# Mutating an antibody Fv against a DUF2294 protein

The starting design was an antibody Fv set against a DUF2294 domain-containing protein from Bacillales.

Target sequence: MKENNLVNQLIFKVGLTEQQISLIDNKIIIIAKHKRIPVLEIIESSSDNLAEIIDRLLIDKYKEMLLRNLEEKLHFKVQLILKDYDSMREISGTIIMLDKKIESYLAG

Starting design: VH: QVQLKESGPGLVAPSQSLSITCTVSGFSIIFQVLNWVRQPPEKGLEWLGMIYLEVLPRYNSALKSRLSITKDNSKSQVFLKMNSLQTDDTARYYCAMDNEEGFIEYWGQGTLVTVSA VL: NIMMTQSPSSLAVSAGEKVTMSCKSSQSLFSSKRNKDFFAWYQQKPGQSPKLLIYWASTRDSGVPDRFTGSGSGTDFTLTINSVQTEDLAVYYCHQTYNLQTFGGGTKLEIK

Predicted starting complex, target first:
Amino acid sequence: MKENNLVNQLIFKVGLTEQQISLIDNKIIIIAKHKRIPVLEIIESSSDNLAEIIDRLLIDKYKEMLLRNLEEKLHFKVQLILKDYDSMREISGTIIMLDKKIESYLAG
Amino acid sequence: QVQLKESGPGLVAPSQSLSITCTVSGFSIIFQVLNWVRQPPEKGLEWLGMIYLEVLPRYNSALKSRLSITKDNSKSQVFLKMNSLQTDDTARYYCAMDNEEGFIEYWGQGTLVTVSA
Amino acid sequence: NIMMTQSPSSLAVSAGEKVTMSCKSSQSLFSSKRNKDFFAWYQQKPGQSPKLLIYWASTRDSGVPDRFTGSGSGTDFTLTINSVQTEDLAVYYCHQTYNLQTFGGGTKLEIK
């Protein structure tokens, strides 16, 4: 049975749009517009900090998915993933640091 | 829910280049692995390559020098370009997407490309 | 490159019979990190696109009937259809995604 199907629907159906991806030395940099899940707007107005906690859990889920694909599908060695989300502007930022230059991986 | 549709030229002359577009609907493809797979008539499946994050392609090593896979996340499209076609490149070309476990699960219907003088 | 060898290349059985087919990889597909094999089985019925049957060697995909069972680990994998139905007429492909991706040559199943 597939795991986390509900979370995947939340992540991939909620208007992840407009993105720029840059390669700089050993880093992959992603800036994307990512519409906030509508139910979180309702929760934020009704409950202290719950929406913020859920935002952080979603960030961790994105990082987990990125790490799996990079390491298991592409066989990149990932040193670090930094990711943050600005809910007011609906923009996410991701920096992926590899152990060596991107060109070294793409030559193979 | 997820739908993939390939659009290609149908007939191509030998030595020419092939360009196929895959349009994906029902899912954002930014963080998805997209694959190209072909099947010659009456023969088996051959993986051609994949692309991740628009900028990270991987190719079948035997075909690598002739292949280019690109992805435009804003248009929800993936592109296959293959150079120097010969008659044995005649095949149905599929676009396919990995599921969350990293296995190809979602397939287009494929588009037949015939290489003939 | 990881090679995938399927056997037999074809077989014919009567409805209700048990069918077993095998796939051998040239390298181990086992991941100690996942404690699972990067191995899958696909079904392709005539005129259709391939359909994922089994992933992680033994996990049935959603909607796949219980009669389909995947087993094996490392380099040797088996697909078993416990009571073949007429709609199981297809070519079955094994698949590795341990390093790049490779499909096996296929096993064609015919129903007498």

All structures and outcomes here are model predictions, not experimental results. Numbering is sequential along each chain. Antibody residues are labelled heavy or light, and all others belong to the target.

Heavy Phe31, Tyr52, Leu53 and Leu56 covered a hydrophobic surface formed by the target's helices and strands, including Phe12, Ile30, Leu66 and Leu74. Beside it, Lys73 made a salt bridge with heavy Asp98 and hydrogen bonds with light Thr97 and the heavy Gly102 backbone. Light Lys33 and Arg34 paired with Glu71 and Glu72.

Candidate 1. The predicted effect of heavy E54Y (CDR-H2) and D98N (CDR-H3) on binding was a large reduction from the starting design. Heavy Glu54 had hydrogen-bonded to Gln19, and a neutral amide could not reproduce heavy Asp98's salt bridge to Lys73. Either change may have mattered, but no reliable pose emerged.

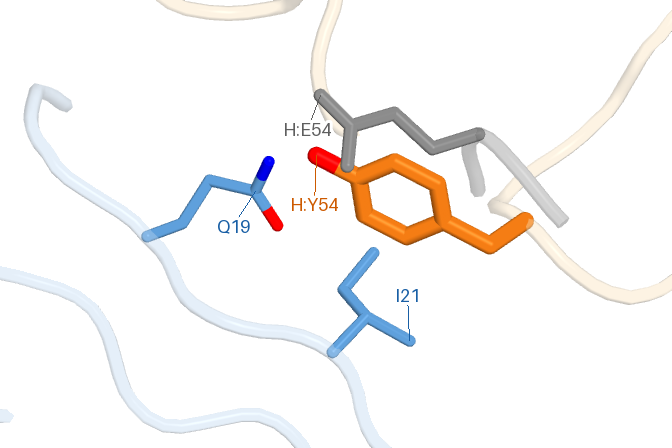
Heavy E54Y overlaid on the earlier pose near Gln19 and Ile21, with the old side chain gray, the new one orange and target residues blue. Dashes in these pictures mark polar contacts in a single prediction; the text goes by what most predictions agree on, which may be fewer bonds.

Candidate 2. With heavy V33T (CDR-H1) and Y52K (CDR-H2), the antibody was predicted to grip far more loosely. Both original residues had contacted Asn69, and heavy Tyr52 also lay against Leu66, Leu70 and Leu74. The new placement was uncertain, though a charge among leucines would plausibly be costly.

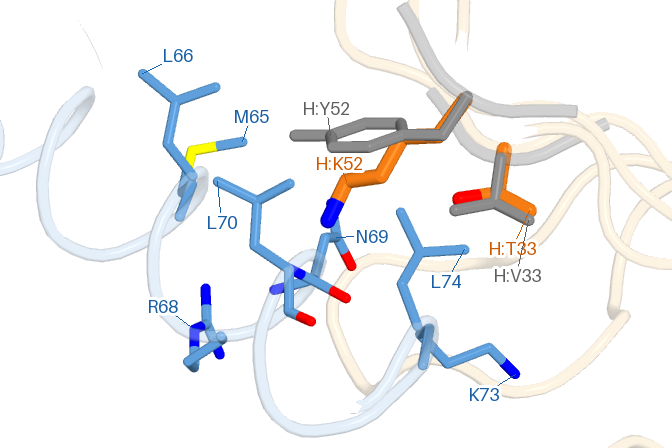
Heavy Y52K and V33T overlaid on the earlier pose near Leu66, Asn69 and Leu74.

Candidate 3. Heavy F27W and S28Y (CDR-H1) with light R34K (CDR-L1) were a setback for predicted binding. The tryptophan added Asn8 and Lys13 to the existing Phe12 contact, the tyrosine spread along Val14 to Leu16, and the lysine kept the Glu72 salt bridge. Heavy Phe31 lost Leu16, but the contacts did not clearly explain the decline.

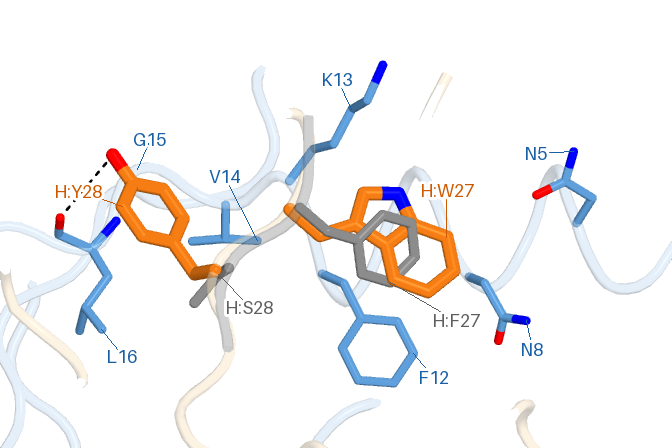
Heavy F27W and S28Y near Phe12, Lys13 and Leu16.

Candidate 4. Heavy S28R with light Y55M (framework) and D61S (CDR-L2) sharply reduced predicted binding. Heavy Ser28 had sat against Leu16, light Tyr55 had grazed Met1, and light Asp61 had paired with Lys2. Serine could not preserve that salt bridge, but without a dependable pose the cause remained open.

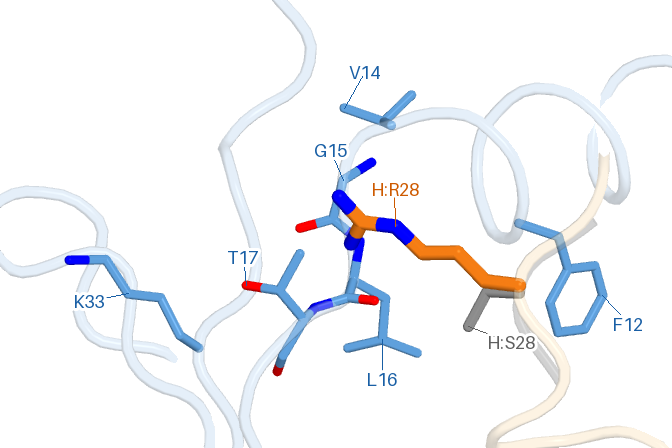
Heavy S28R overlaid on the earlier pose near Phe12 and Leu16.

Candidate 5. Once heavy V55I and L56T (CDR-H2) and E100D (CDR-H3) were made, the modelled grip was much looser. The original residues had contacted Leu23, Leu74 with Phe76, and Asn8, respectively. The complex could not be placed reliably. Threonine may have covered the hydrophobic patch poorly, or the shorter acid may have missed its hydrogen bond to Asn8.

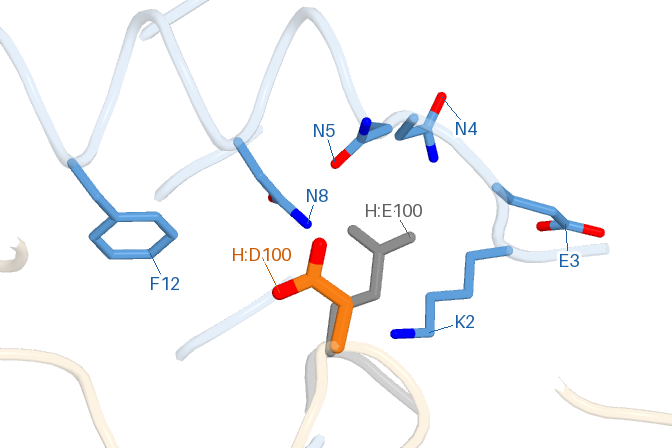
Heavy E100D overlaid on the earlier pose near Asn4, Asn5 and Asn8.

Candidate 6. Heavy F31L (CDR-H1), Y52F and L53G (CDR-H2) together set predicted binding back. Heavy Leu31 kept Phe12 and Tyr62 and gained Met65, but lost Leu16, Ile30 and Leu66. Heavy Phe52 held the leucines without hydrogen-bonding to Asn69, while glycine gave up heavy Leu53's contacts with Ile30 and Leu66. Thinner hydrophobic coverage was a likely cause.

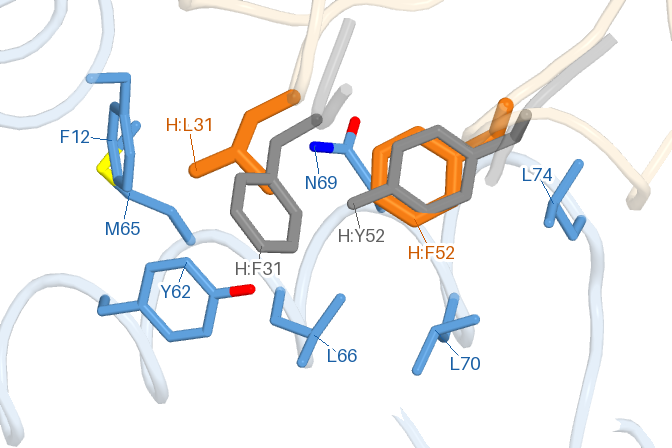
Heavy F31L and Y52F near Phe12, Tyr62, Leu66 and Asn69.

Candidate 7. The computed effect of heavy G26D and S28R (CDR-H1) was a large reduction in binding. Heavy Gly26 had only brushed Lys13, while heavy Ser28 had made a backbone hydrogen bond to Phe12. No trustworthy pose was found. Both candidates with this arginine fared badly, suggesting that it suited neighbouring Leu16 poorly, though it was never tested alone.

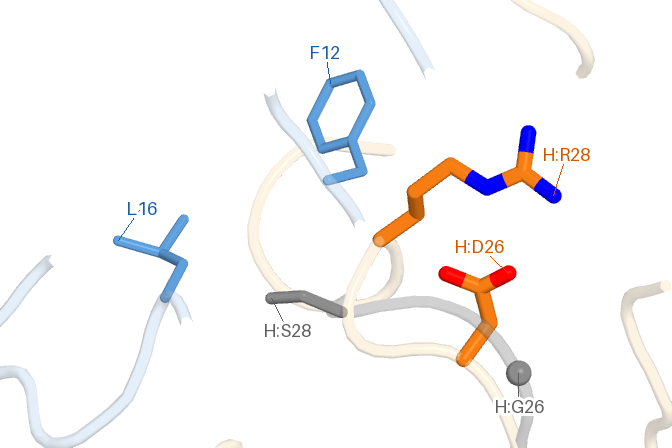
Heavy S28R and G26D overlaid on the earlier pose near Phe12 and Leu16.

Candidate 8. With heavy E101H (CDR-H3) and light Y98L (CDR-L3), the antibody was predicted to grip more tightly. The histidine just reached Arg68, where the glutamate had no steady contact, and the leucine retained the backbone hydrogen bond to His75. These small differences did not explain the gain. Both mutations were carried forward into the current lead.

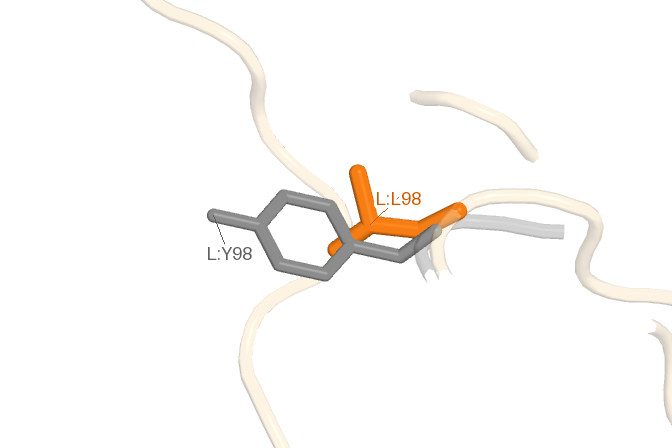
Light Y98L, with no target residue close enough to be drawn.

Candidate 9. Introduced into the current lead, heavy F31I and H101Y were neutral for predicted binding. The isoleucine kept the lead's contacts with Tyr62, Met65 and Leu66, adding Phe12 and a backbone hydrogen bond to Asn69. The tyrosine, like the histidine, only skimmed the target. A branched hydrophobe apparently could substitute for the ring at heavy 31, but neither mutation was kept.

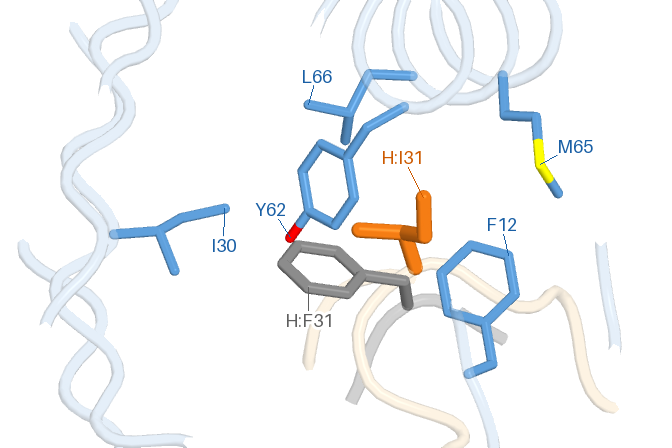
Heavy F31I near Phe12, Tyr62, Met65 and Leu66.

Candidate 10. Judged against the current lead, heavy F31N and D98N with light F38Y (CDR-L1) greatly reduced predicted binding. Heavy Asn31 made only glancing contact with the hydrophobic patch, and the Lys73 salt bridge disappeared. Light Tyr38 hydrogen-bonded to Glu72, which the phenylalanine had merely rested against, but the losses seemed to outweigh this.

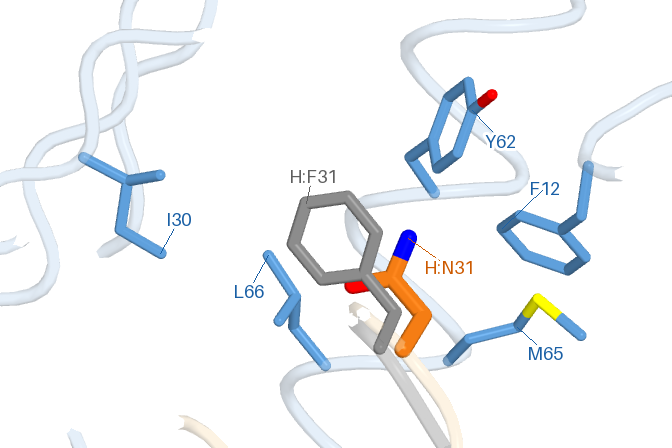
Heavy F31N near Phe12, Tyr62 and Leu66.

Candidate 11. Once heavy F27E (CDR-H1), M50L (CDR-H2) and G102A (CDR-H3) were made, the expected grip was far looser. The glutamate traded contact with Phe12 for a salt bridge to Lys13. The leucine kept Leu74, the alanine kept its backbone hydrogen bond to Lys73, and both now pressed against that lysine. Losing the ring or crowding Lys73 could have been responsible.

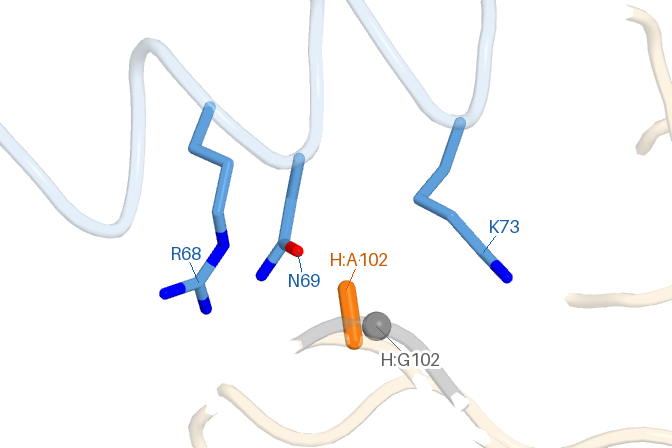
Heavy G102A near Arg68, Asn69 and Lys73.

Candidate 12. Heavy V33T and Y52M with light T97V (CDR-L3) were a setback for modelled binding. The threonine lost contact with Asn69. The methionine still reached Leu70 and Leu74 but made no hydrogen bond to Asn69, and the valine made none to Lys73. A flexible chain may have filled the site less well than a ring.

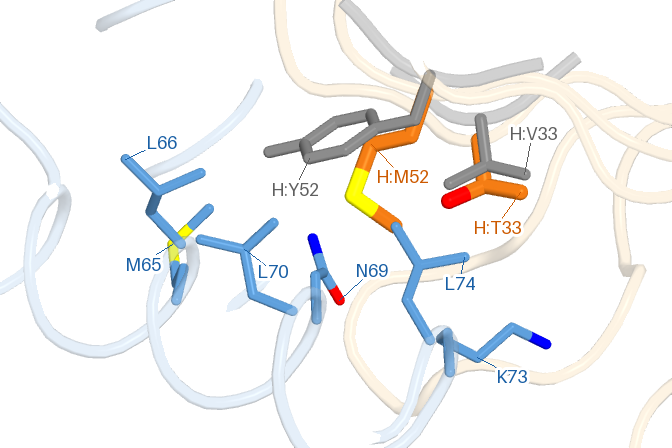
Heavy Y52M and V33T near Asn69, Leu70 and Leu74.

Candidate 13. The predicted effect of heavy Y52T and H101E with light F38Y was a large reduction in binding. The replaced residues had contacted the leucine patch, Arg68 (faintly) and Glu72, respectively. Threonine was probably too small to cover Leu70 and Leu74, although the pose was too uncertain to show this.

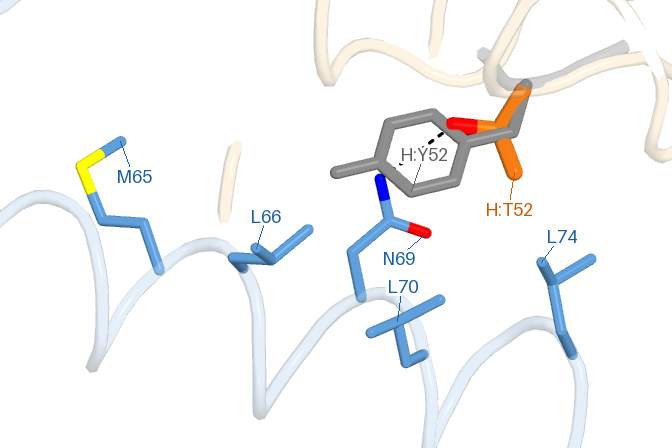
Heavy Y52T overlaid on the earlier pose near Asn69, Leu70 and Leu74.

Candidate 14. With heavy Y52F and light T97V, the antibody was predicted to grip about as tightly as the current lead, which stayed in place. Removing the hydroxyls cost their hydrogen bonds to Asn69 and Lys73. The ring kept Leu70 and Leu74 and added Leu66, while the heavy Phe31 backbone bonded to Asn69. The ring therefore seemed more important than either hydroxyl.

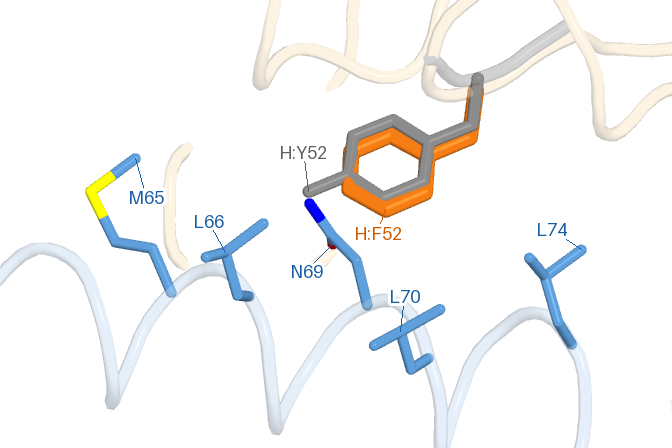
Heavy Y52F near Leu66, Asn69, Leu70 and Leu74.

Candidate 15. Heavy H101E and I104P (CDR-H3) with light T97V set predicted binding back. Heavy 101 still only grazed Arg68, heavy 104 had no steady contact either way, and the valine again lost the Lys73 hydrogen bond. Since candidate 14 had tolerated the valine, the restored acid or a proline-induced change in loop shape seemed likelier causes.

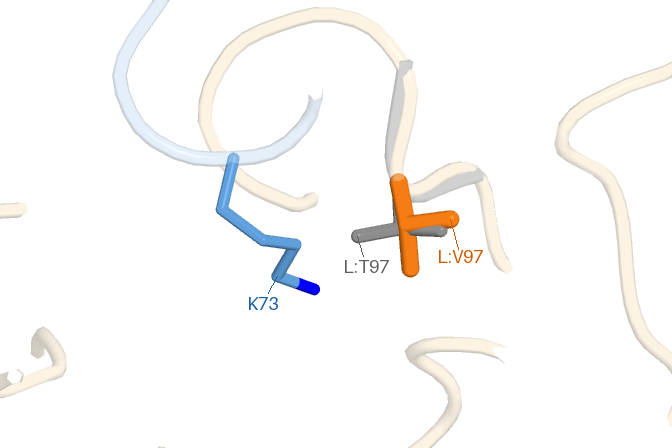
Light T97V beside Lys73.

Candidate 16. Heavy F27S and L53D caused a large drop in computed binding. Heavy Phe27 had rested against Phe12, and heavy Leu53 against Ile30 and Leu66. No convincing pose remained. Removing a ring and putting a carboxylate on a hydrophobic surface could each have contributed.

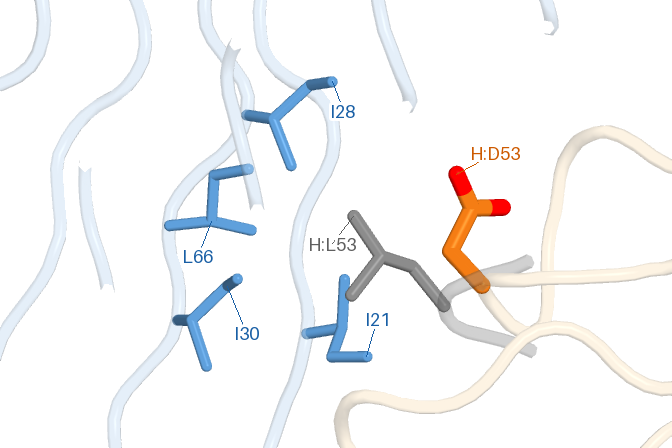
Heavy L53D overlaid on the earlier pose near Ile21, Ile30 and Leu66.

Candidate 17. Once heavy S28I and I30T (CDR-H1) and light N99D (CDR-L3) were made, the predicted grip was tighter. The isoleucine settled against Leu16, which the lead's serine had only brushed. The threonine gave up Leu16 but hydrogen-bonded to Gln19, as heavy Glu54 lost its own bond there. Light 99 stayed in faint contact with His75. Pairing hydrophobe with hydrophobe and hydroxyl with amide plausibly helped, and all three mutations entered the current lead.

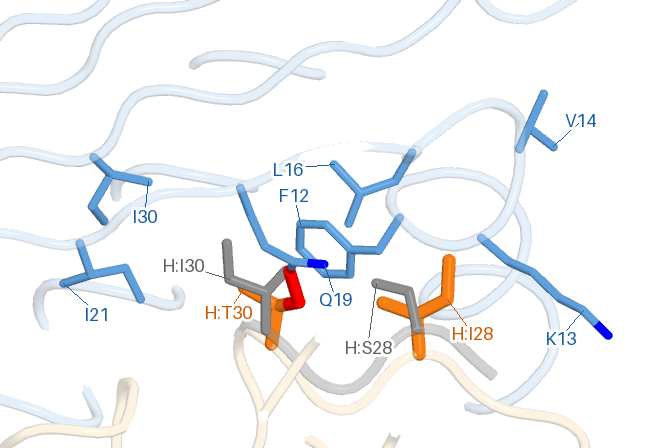
Heavy S28I and I30T near Leu16 and Gln19.

Candidate 18. Introduced into this lead, heavy F31M and light L98Y were a setback for predicted binding. The methionine kept Phe12, Tyr62 and Leu66 but lost Ile30 and Met65, while light 98 retained its backbone bond to His75. Heavy Ile28's contact with Leu16 and heavy Thr30's bond to Gln19 also vanished, suggesting that CDR-H1 sat less snugly.

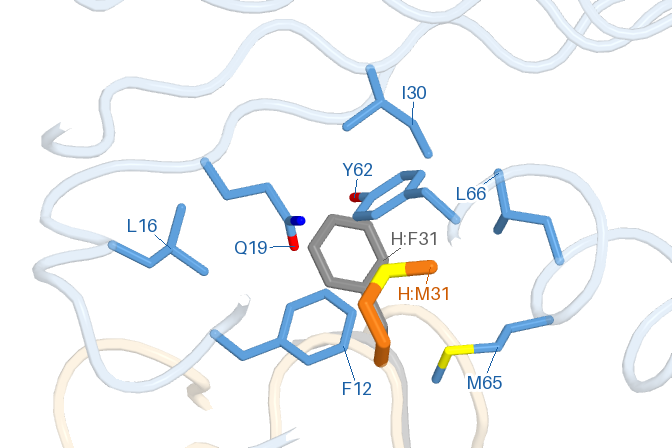
Heavy F31M near Phe12, Ile30, Tyr62 and Met65.

Candidate 17 was the best design overall, carrying heavy S28I, I30T and E101H with light Y98L and N99D. Its predicted binding was far better than the starting design's, with moderate confidence in the modelled interface.

Final design: VH: QVQLKESGPGLVAPSQSLSITCTVSGFIITFQVLNWVRQPPEKGLEWLGMIYLEVLPRYNSALKSRLSITKDNSKSQVFLKMNSLQTDDTARYYCAMDNEHGFIEYWGQGTLVTVSA VL: NIMMTQSPSSLAVSAGEKVTMSCKSSQSLFSSKRNKDFFAWYQQKPGQSPKLLIYWASTRDSGVPDRFTGSGSGTDFTLTINSVQTEDLAVYYCHQTLDLQTFGGGTKLEIK

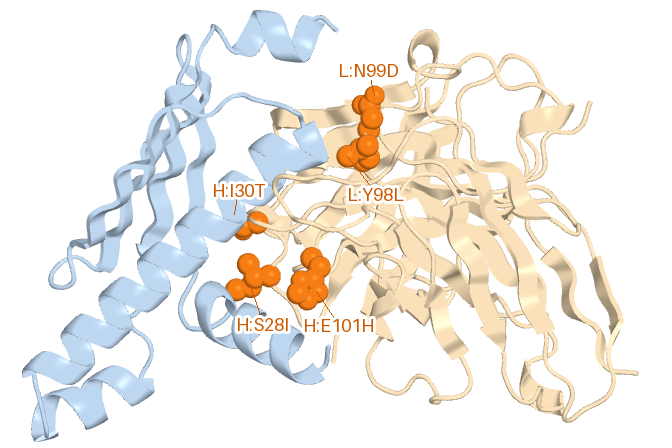
The final complex, with the target pale blue, the antibody pale orange and side chains differing from the start as orange spheres.

Because mutations always came in groups, the preferences at single positions were inferences. The predictions favored a hydrophobic core: phenylalanine or isoleucine at heavy 31 against Tyr62, Met65 and Leu66, an aromatic ring at heavy 52 over Leu70 and Leu74, and leucines at heavy 53 and 56. Around it, they favored phenylalanine at heavy 27, isoleucine at heavy 28 for Leu16, threonine at heavy 30 for Gln19, and aspartate at heavy 98 with glycine at heavy 102 for Lys73. Heavy His101, light Leu98 and light Asp99 accompanied gains without a clear structural reason. The models disfavored small, polar or charged replacements in the core, arginine at heavy 28, and loss of the charge facing Lys73.